Target, a bacterial MSMEG_0570 family protein: MPEMTFTVRWPDGDVEHCYSPSLVVHDHLQVGHRYTVQDFVDRSTAALTIASERVRVRYGFACTSSAATQEQIRRSAAAHAPTDVVEVLRMHPPLPVEVTR

Starting antibody Fv: VH: QITLKESGPTLVKPTQTLTLTCTFSGFSLDAGGMEFSWIRQPPGKALEWLASITSRGRKYNNPSLKSRLTVTKDTSKNQVVLTMTNMDPVDTATYYCAREVELPGTQTYISVWGQGTLVTVSS VL: DIQMTQSPSSLSTSVGDRVTITCRASQGINSDLAWYQQKPGKAPKLLIYAASRLQSGVASRFSGSGSGTDFTFTISSLQPEDVATYFCQQDLILPDTFGQGTKLEIK

Here is the predicted structure of the unmutated complex.
């Protein structure tokens, strides 16, 4: 499966790079959008859970990188109020041009 | 425009090692988020997946051929390389490289195929 | 491994006819099935993904349906340029596996 990164700015201005083993994050987050910390955690967890399941089904082993990203986000989010704002700065790569809707 | 081109020998003798190179254009391997596959088609037979490699270097080989296959990449040259040892006449096939994509709401599929190169294994 | 059984192996029919090709998986693959067209001497071309979604730039006479184990590919009105071999692929579980192909000819 293709893999990606997504980059966010936390409420304190800290910039964090997150990894996904699947492009499925494009279904749940949008570049330039602002989310509450709680909504961002919910969306990223949903996306990374789907990514983890796709890896398990396709390759027959657990995806440690998806679990690591979920833990990374959980730890960062714990430092902020659930109603504080997170901004999605970048998602790389973008969806391939030949397959966009 | 994304394109893929296979290159390598067209005639190989039994027991020799085959090395095929896939060269990509229209994108960069160092941009990340890419997966590439080698697939072959023996004359008159179904396509067979051989191996895949991601832009991060994670590799997957068909279990039926696992010990014979090595897939590597060279990001600076936009190339993916297949090595297949101990060639036999039954390995005569057209060999393709392919780019896999993942769409929202779907799993992976092959969006772009190379033109293919026929490899004949014969004395 | 998941076996993909495609039917028929070959088909000869007339311009304007409806063409139907089937693909059966040996176990459930949800909708993770693609259809490809391979013209003589050319690379395969993706037509349908996710069982029923038409790839960008593909003519609307091509369609796909099905889920689980039974899948259908249809050409609503055969055109001369559709002479090719058509095959399905499951991409749910490695190794990716392919149908043996259906050779389509015009008479």
């Amino acid at each position: 499966m293709p893999e990606m990164t997504f980059t966010v700015r936390w409420p304190d201005g800290d910039v964090e790079h997150c990894y996904s083993p699947s492009l499925v994050v494009h279904d749940h987050l949008q570049v330039g959008h602002r989310y509450t910390v709680q909504d961002f955690v919910d969306r990223s967890t949903a996306a990374l859970t789907i990514a983890s399941e796709r890896v398990r089904v396709r390759y027959g082993f657990a995806c440690t990188s998806s679990a690591a990203t979920q833990e990374q986000i959980r730890r960062s989010a714990a430092a902020h109020a659930p109603t504080d704002v997170v901004e999605v700065l970048r998602m790389h790569p973008p969806l391939p041009v030949e397959v966009t809707r | 425009q994304i394109t893929l081109k296979e290159s390598g020998p067209t005639l190989v003798k039994p027991t020799q090692t085959l090395t095929l190179t896939c060269t990509f254009s229209g994108f960069s391997l160092d941009a990340g988020g890419m997966e590439f596959s080698w697939i072959r088609q023996p004359p008159g037979k179904a396509l067979e997946w051989l191996a895949s490699i991601t832009s991060r270097g994670r590799k997957y080989n068909n279990p039926s051929l696992k010990s014979r296959l090595t897939v590597t990449k060279d990001t600076s040259k936009n190339q993916v390389v297949l090595t297949m040892t101990n060639m036999d006449p039954v390995d005569t096939a057209t060999y393709y490289c392919a780019r896999e994509v993942e769409l929202p709401g779907t799993q992976t599929y092959i969006s772009v195929w190379g033109q293919g190169t026929l490899v004949t294994v014969s004395s | 491994d998941i076996q993909m059984t495609q039917s028929p192996s070959s088909l000869s029919t007339s311009v304007g006819d409806r063409v139907t090709i089937t693909c059966r998986a040996s176990q459930g693959i949800n909708s993770d099935l693609a259809w490809y067209q391979q013209k003589p001497g050319k690379a395969p071309k993706l037509l349908i993904y996710a069982a029923s979604r038409l790839q960008s730039g593909v003519a609307s006479r091509f369609s796909g349906s099905g889920s689980g184990t039974d899948f259908t590919f249809t050409i609503s009105s055969l055109q001369p340029e559709d002479v090719a071999t058509y095959f399905c692929q499951q991409d749910l579980i490695l190794p990716d596996t392919f149908g043996q192909g259906t050779k389509l000819e015009i008479k």

The site comprises the target's N-terminal Met1–Glu3, the stretch from Ser22 to Asp27, a helix bearing Arg54, Val57, Arg58 and Tyr59, the adjacent Phe61, and a C-terminal segment from His92 to Val99. The starting design approaches it mainly through the heavy-chain CDRs and CDR-L3. Numbering is sequential along each chain and follows no antibody scheme. All structures and outcomes described here are model predictions, not experimental results.

The first variant, heavy-chain Leu103→Ser in CDR-H3, is predicted to benefit binding. Leucine rests against target Val99, whereas serine finds no lasting partner. Elsewhere, heavy-chain Thr108 gains a hydrogen bond to target Arg54 and light-chain Asp91 a salt bridge to target Arg58, while heavy-chain Glu35 loses its bond to target Tyr59. The benefit may therefore be indirect. This variant becomes the current lead.

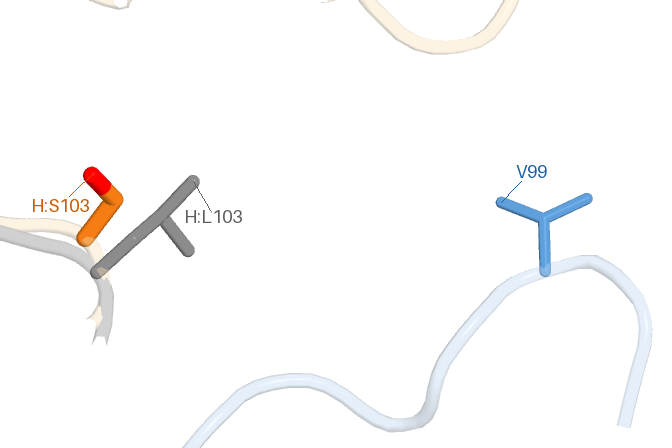
Heavy-chain Leu103→Ser, with the old side chain in gray, the new one in orange and target Val99 in blue. Dashes in these pictures mark polar contacts in a single prediction; only those that persist from model to model count as bonds in the text.

The variant combining heavy-chain Ser111→Thr and light-chain Asp91→Asn looks like an improvement in the model. Ser111 has no persistent contact in the current lead, but threonine both hydrogen-bonds to and packs against target Glu98, plausibly helped by its extra methyl group. Asn91 gives up the salt bridge to target Arg58 and a backbone bond to target Arg54, retaining its backbone bond to Arg58. Neither substitution can be credited alone, and both are carried forward.

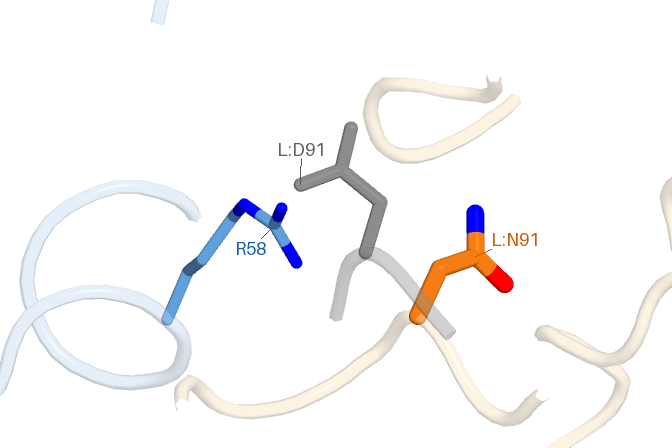
Light-chain Asp91→Asn beside target Arg58.

With heavy-chain Arg56→Ile in CDR-H2, the complex is expected to be about as stable as before. Both side chains lie against target Glu3, suggesting that a positive charge here contributes little despite the acidic neighbor. The current lead is unchanged.

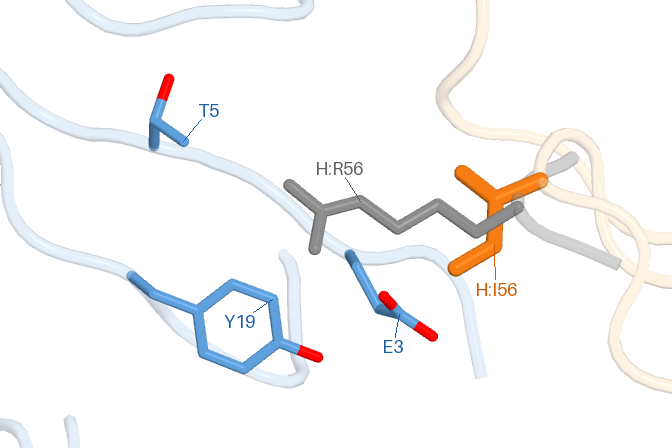
Heavy-chain Arg56→Ile with target Glu3, Thr5 and Tyr19.

For predicted binding, heavy-chain Gly33→Asp in CDR-H1 is detrimental. Glycine only grazes target Pro2, Leu23, Pro93 and Pro96. Aspartate bonds to the backbone of target Glu3 and meets Pro93, but heavy-chain Thr108 loses its contact with target Pro2. Fitting a side chain into this largely nonpolar space may cost more than the new contacts return, and the variant is dropped.

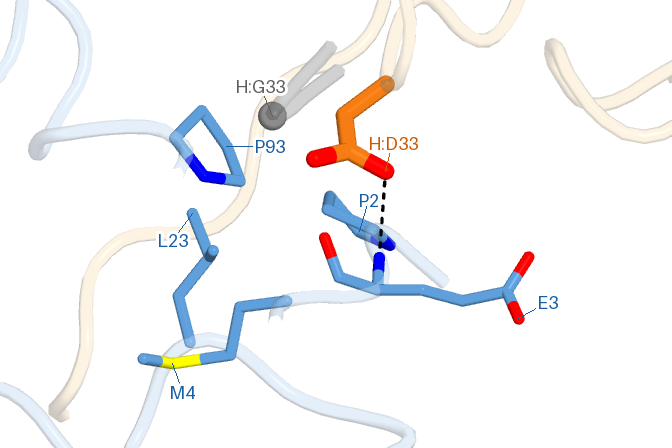
Heavy-chain Gly33→Asp among target Pro2, Glu3, Leu23 and Pro93.

The variant with heavy-chain Ser103→Asp and Gln107→Pro looks like a large step backward in the model. In the current lead, Ser103 contacts target Val99 and bonds through its backbone to target Arg54, while Gln107 lies against target Arg54 and Arg58. Asp103 merely brushes Arg54, and Pro107 makes no sustained contact. Proline may distort CDR-H3, although its effect is not isolated. Neither substitution is kept.

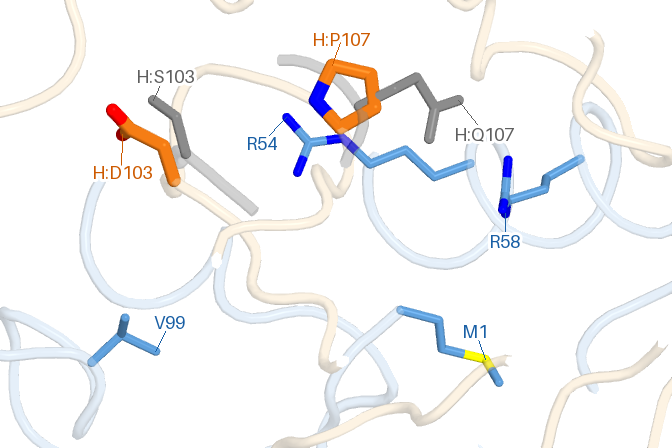
Heavy-chain Ser103→Asp and Gln107→Pro with target Arg54, Arg58 and Val99.

If the binder acquires heavy-chain Ala31→Val and Gln107→Pro, the complex is predicted to be much less stable. Val31 loses alanine's marginal contact with target His92 and Pro93, and Pro107 again fails to reproduce glutamine's packing on the two target arginines. The proline shared by these two discarded variants is the likeliest cause, though it is never tested alone.

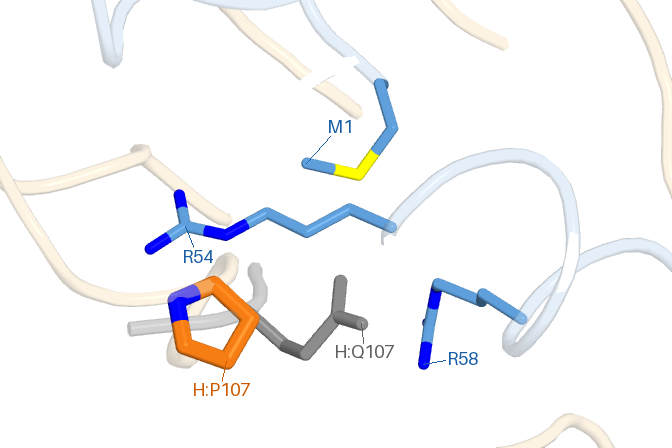
Heavy-chain Gln107→Pro with target Met1, Arg54 and Arg58.

Heavy-chain Gly33→Asn together with Arg56→Lys is detrimental to computed binding. Asn33 settles against target Leu23 and Pro93, and Lys56 preserves the contact with target Glu3. However, heavy-chain Arg99 and Val101 both lose their hold on target Glu98. Since position 56 tolerates isoleucine, suspicion falls on the added bulk at position 33. The current lead stands.

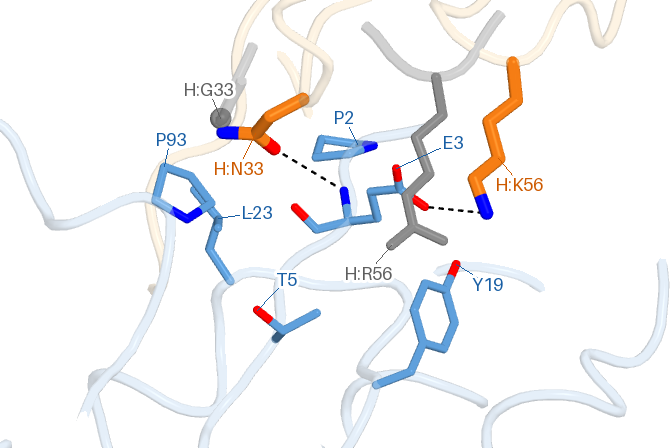
Heavy-chain Gly33→Asn and Arg56→Lys with target Glu3, Tyr19, Leu23 and Pro93.

The variant carrying heavy-chain Thr54→Tyr and Pro104→Tyr appears to be a major setback for predicted binding and is discarded. In the current lead, Thr54 lightly touches target Met1 and Glu3, while Pro104 contacts target Asp27 and Leu95 and forms a backbone bond to target Arg54. The variant cannot be placed reliably on the target, so its contacts offer no explanation.

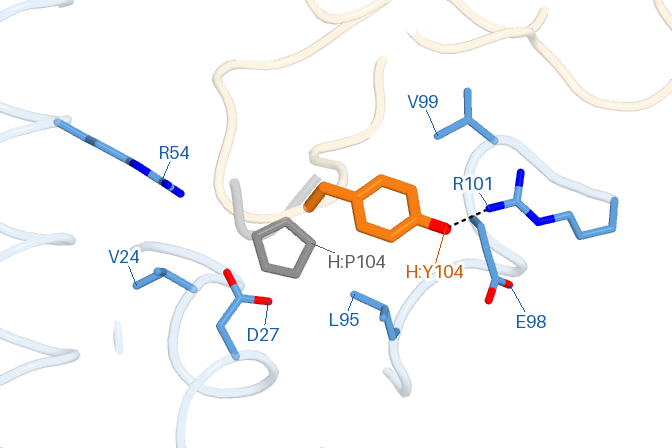
Heavy-chain Pro104→Tyr with target Asp27, Arg54, Leu95 and Val99.

With heavy-chain Glu35→Phe in CDR-H1, the modelled complex is far less stable. Glu35 hydrogen-bonds to the backbone of target Met1 and to target Tyr59, and packs against Met1 and Pro2. Phenylalanine leans on Tyr59 but can form neither bond, suggesting that aromatic packing is a poor replacement for this polar anchor. Glutamate is retained.

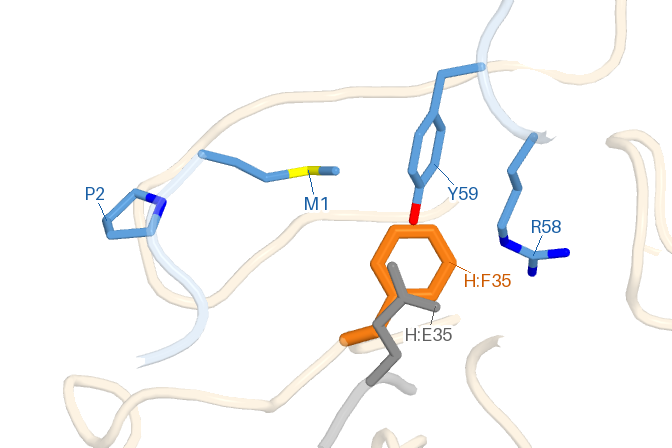
Heavy-chain Glu35→Phe with target Met1, Pro2, Arg58 and Tyr59.

As far as predicted binding goes, heavy-chain Gly33→Lys is detrimental. Lysine trades glycine's faint contacts for a glancing one with target His92, and heavy-chain Val101 separates from target Pro96 and Glu98. Variants with acidic, neutral and basic side chains here all fare worse, which points to size or backbone geometry more than charge. Glycine stays.

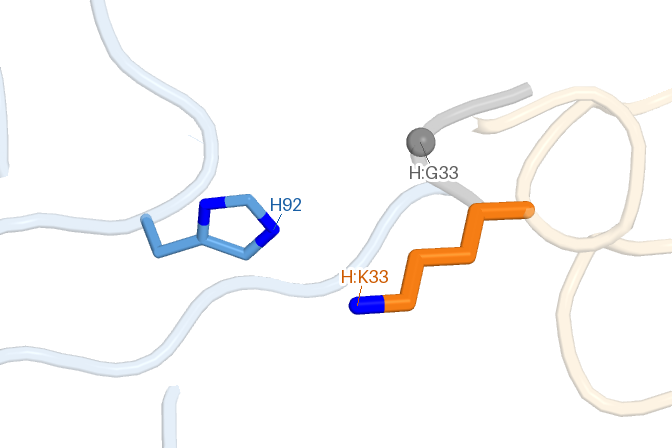
Heavy-chain Gly33→Lys near target His92, with the old binder superimposed on the new pose.

In the model, heavy-chain Glu100→Tyr in CDR-H3 looks like a large step backward. Glutamate forms a salt bridge with target Arg58, whereas tyrosine only skims that residue and target Pro2. Heavy-chain Gln107 also loses its packing on the same arginine. New hydrogen bonds elsewhere do not compensate, implying that the charge pair matters, and the variant is set aside.

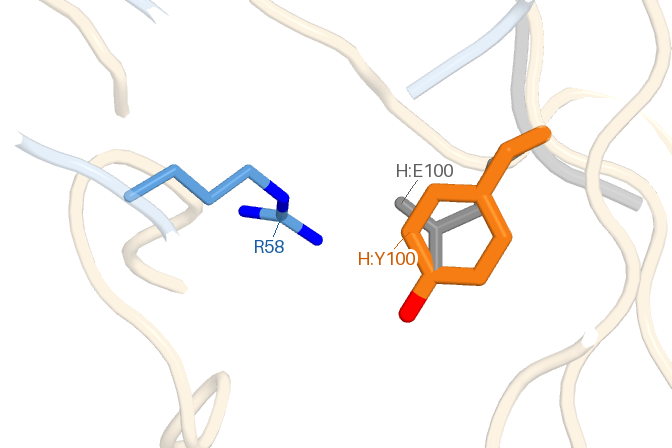
Heavy-chain Glu100→Tyr beside target Arg58.

Should the binder acquire heavy-chain Glu35→Trp, the complex is expected to be much less stable. No dependable binding geometry emerges. The bulky indole presumably cannot reproduce the carboxylate's bonds to target Met1 and Tyr59, and the current lead is kept.

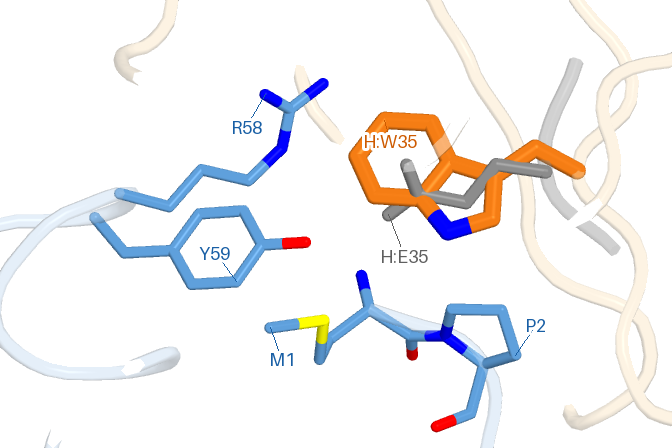
Heavy-chain Glu35→Trp with target Met1, Pro2, Arg58 and Tyr59.

The pairing of heavy-chain Arg58→Ile and Gly105→Gln is neutral for predicted binding. Heavy-chain position 58 goes from no stable contact to a slight one with target Met1. Gln105 hydrogen-bonds to target Asp27, where glycine only grazes target Arg54. Gains here and around the target's N-terminus may be offset by lost CDR-H3 contacts with target Pro96 and Glu98. The pair is not adopted.

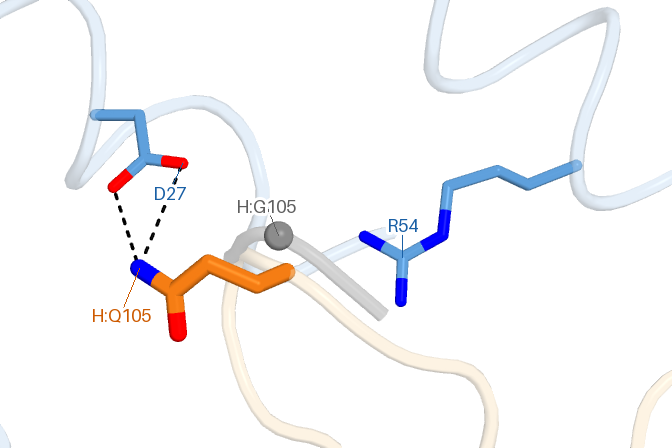
Heavy-chain Gly105→Gln with target Asp27 and Arg54.

The variant with heavy-chain Glu35→Arg and light-chain Ser56→Thr looks like a severe setback in the model, and its placement on the target is uncertain. Ser56 is peripheral, just reaching target Arg101. Loss of the Glu35 hydrogen bonds is the more plausible cause, given the other replacements at that position. Neither substitution is carried forward.

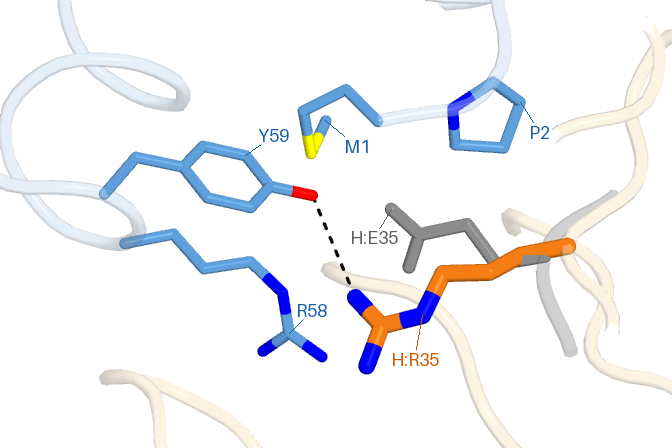
Heavy-chain Glu35→Arg with target Met1, Pro2, Arg58 and Tyr59.

With heavy-chain Tyr60→Phe and the reversion Ser103→Leu, the complex is predicted to be more stable. In the current lead Tyr60 packs against target Tyr59 alone, whereas Phe60 also engages target Phe61, an aromatic patch that may suit the less polar ring. Leu103 gives up serine's backbone bond to target Arg54 and only brushes target Glu98 and Val99. Heavy-chain Pro104 shifts from target Asp27 to Val99, and heavy-chain Thr54 and Arg58 close on target Met1. The two contributions cannot be separated, and this variant becomes the current lead.

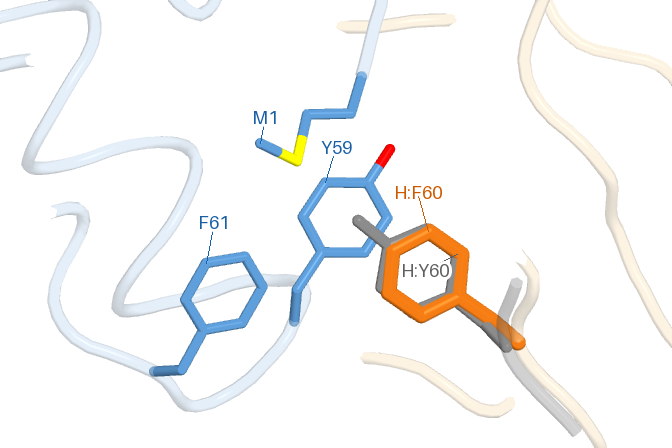
Heavy-chain Tyr60→Phe with target Met1, Tyr59 and Phe61.

For computed binding, heavy-chain Ala31→Gln with light-chain Asn91→Gln is neutral. Gln31, like alanine, scarcely reaches target His92 and Pro93. Gln91 keeps the bond to target Arg58, which uses the binder's backbone and so may depend little on the side chain. The current lead remains.

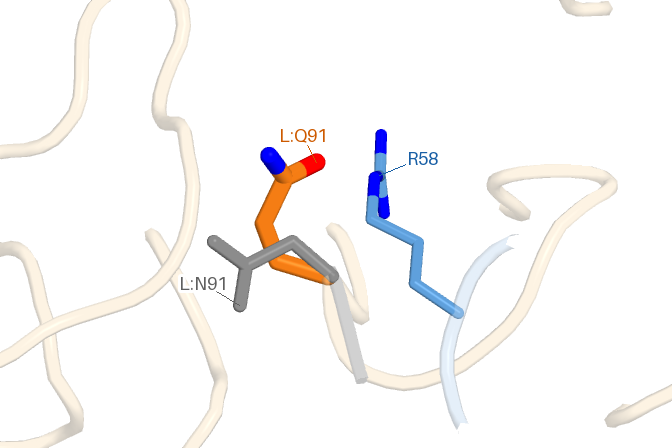
Light-chain Asn91→Gln beside target Arg58.

The best design overall carries heavy-chain Tyr60→Phe and Ser111→Thr and light-chain Asp91→Asn, with heavy-chain Leu103 restored. It is predicted to bind far better than the starting design, through a confidently modelled interface.

Final sequence: VH: QITLKESGPTLVKPTQTLTLTCTFSGFSLDAGGMEFSWIRQPPGKALEWLASITSRGRKFNNPSLKSRLTVTKDTSKNQVVLTMTNMDPVDTATYYCAREVELPGTQTYITVWGQGTLVTVSS VL: DIQMTQSPSSLSTSVGDRVTITCRASQGINSDLAWYQQKPGKAPKLLIYAASRLQSGVASRFSGSGSGTDFTFTISSLQPEDVATYFCQQNLILPDTFGQGTKLEIK

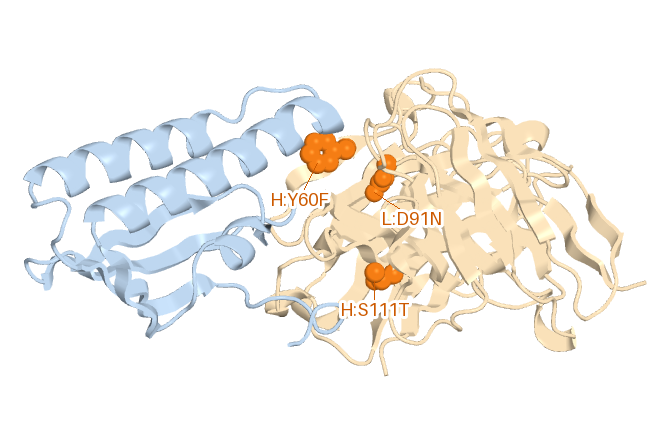
The whole final complex, with the target in pale blue, the binder in pale orange and side chains that differ from the start as orange spheres.

The predictions favor a binder anchored by carboxylates. The clearest cases are heavy-chain Glu35, which bonds to target Met1 and Tyr59, and heavy-chain Glu100, which pairs with target Arg58. Further salt bridges, untested by substitution, join heavy-chain Glu102 to target Arg54, light-chain Asp96 to target Arg58, and heavy-chain Arg99 to target Glu98. Light-chain Leu92, Ile93 and Leu94, also untested, supply nonpolar packing along the target helix.

Around this core, the predictions favor glycine at heavy-chain position 33. On the evidence of paired substitutions, they also favor heavy-chain Phe60 against target Tyr59 and Phe61, heavy-chain Thr111 against target Glu98, and heavy-chain Gln107 and a neutral amide at light-chain position 91 beside target Arg58. Heavy-chain positions 31, 56, 58 and 105 appear more tolerant, and both serine and leucine at 103 occur in improved variants. The heavy-chain changes to avoid are replacing Glu35 or Glu100, adding bulk at 33, placing proline at 107, and introducing tyrosines at 54 and 104 together. A new local contact does not by itself improve predicted binding, particularly when CDR-H3 loses contacts with the target's C-terminal segment in exchange.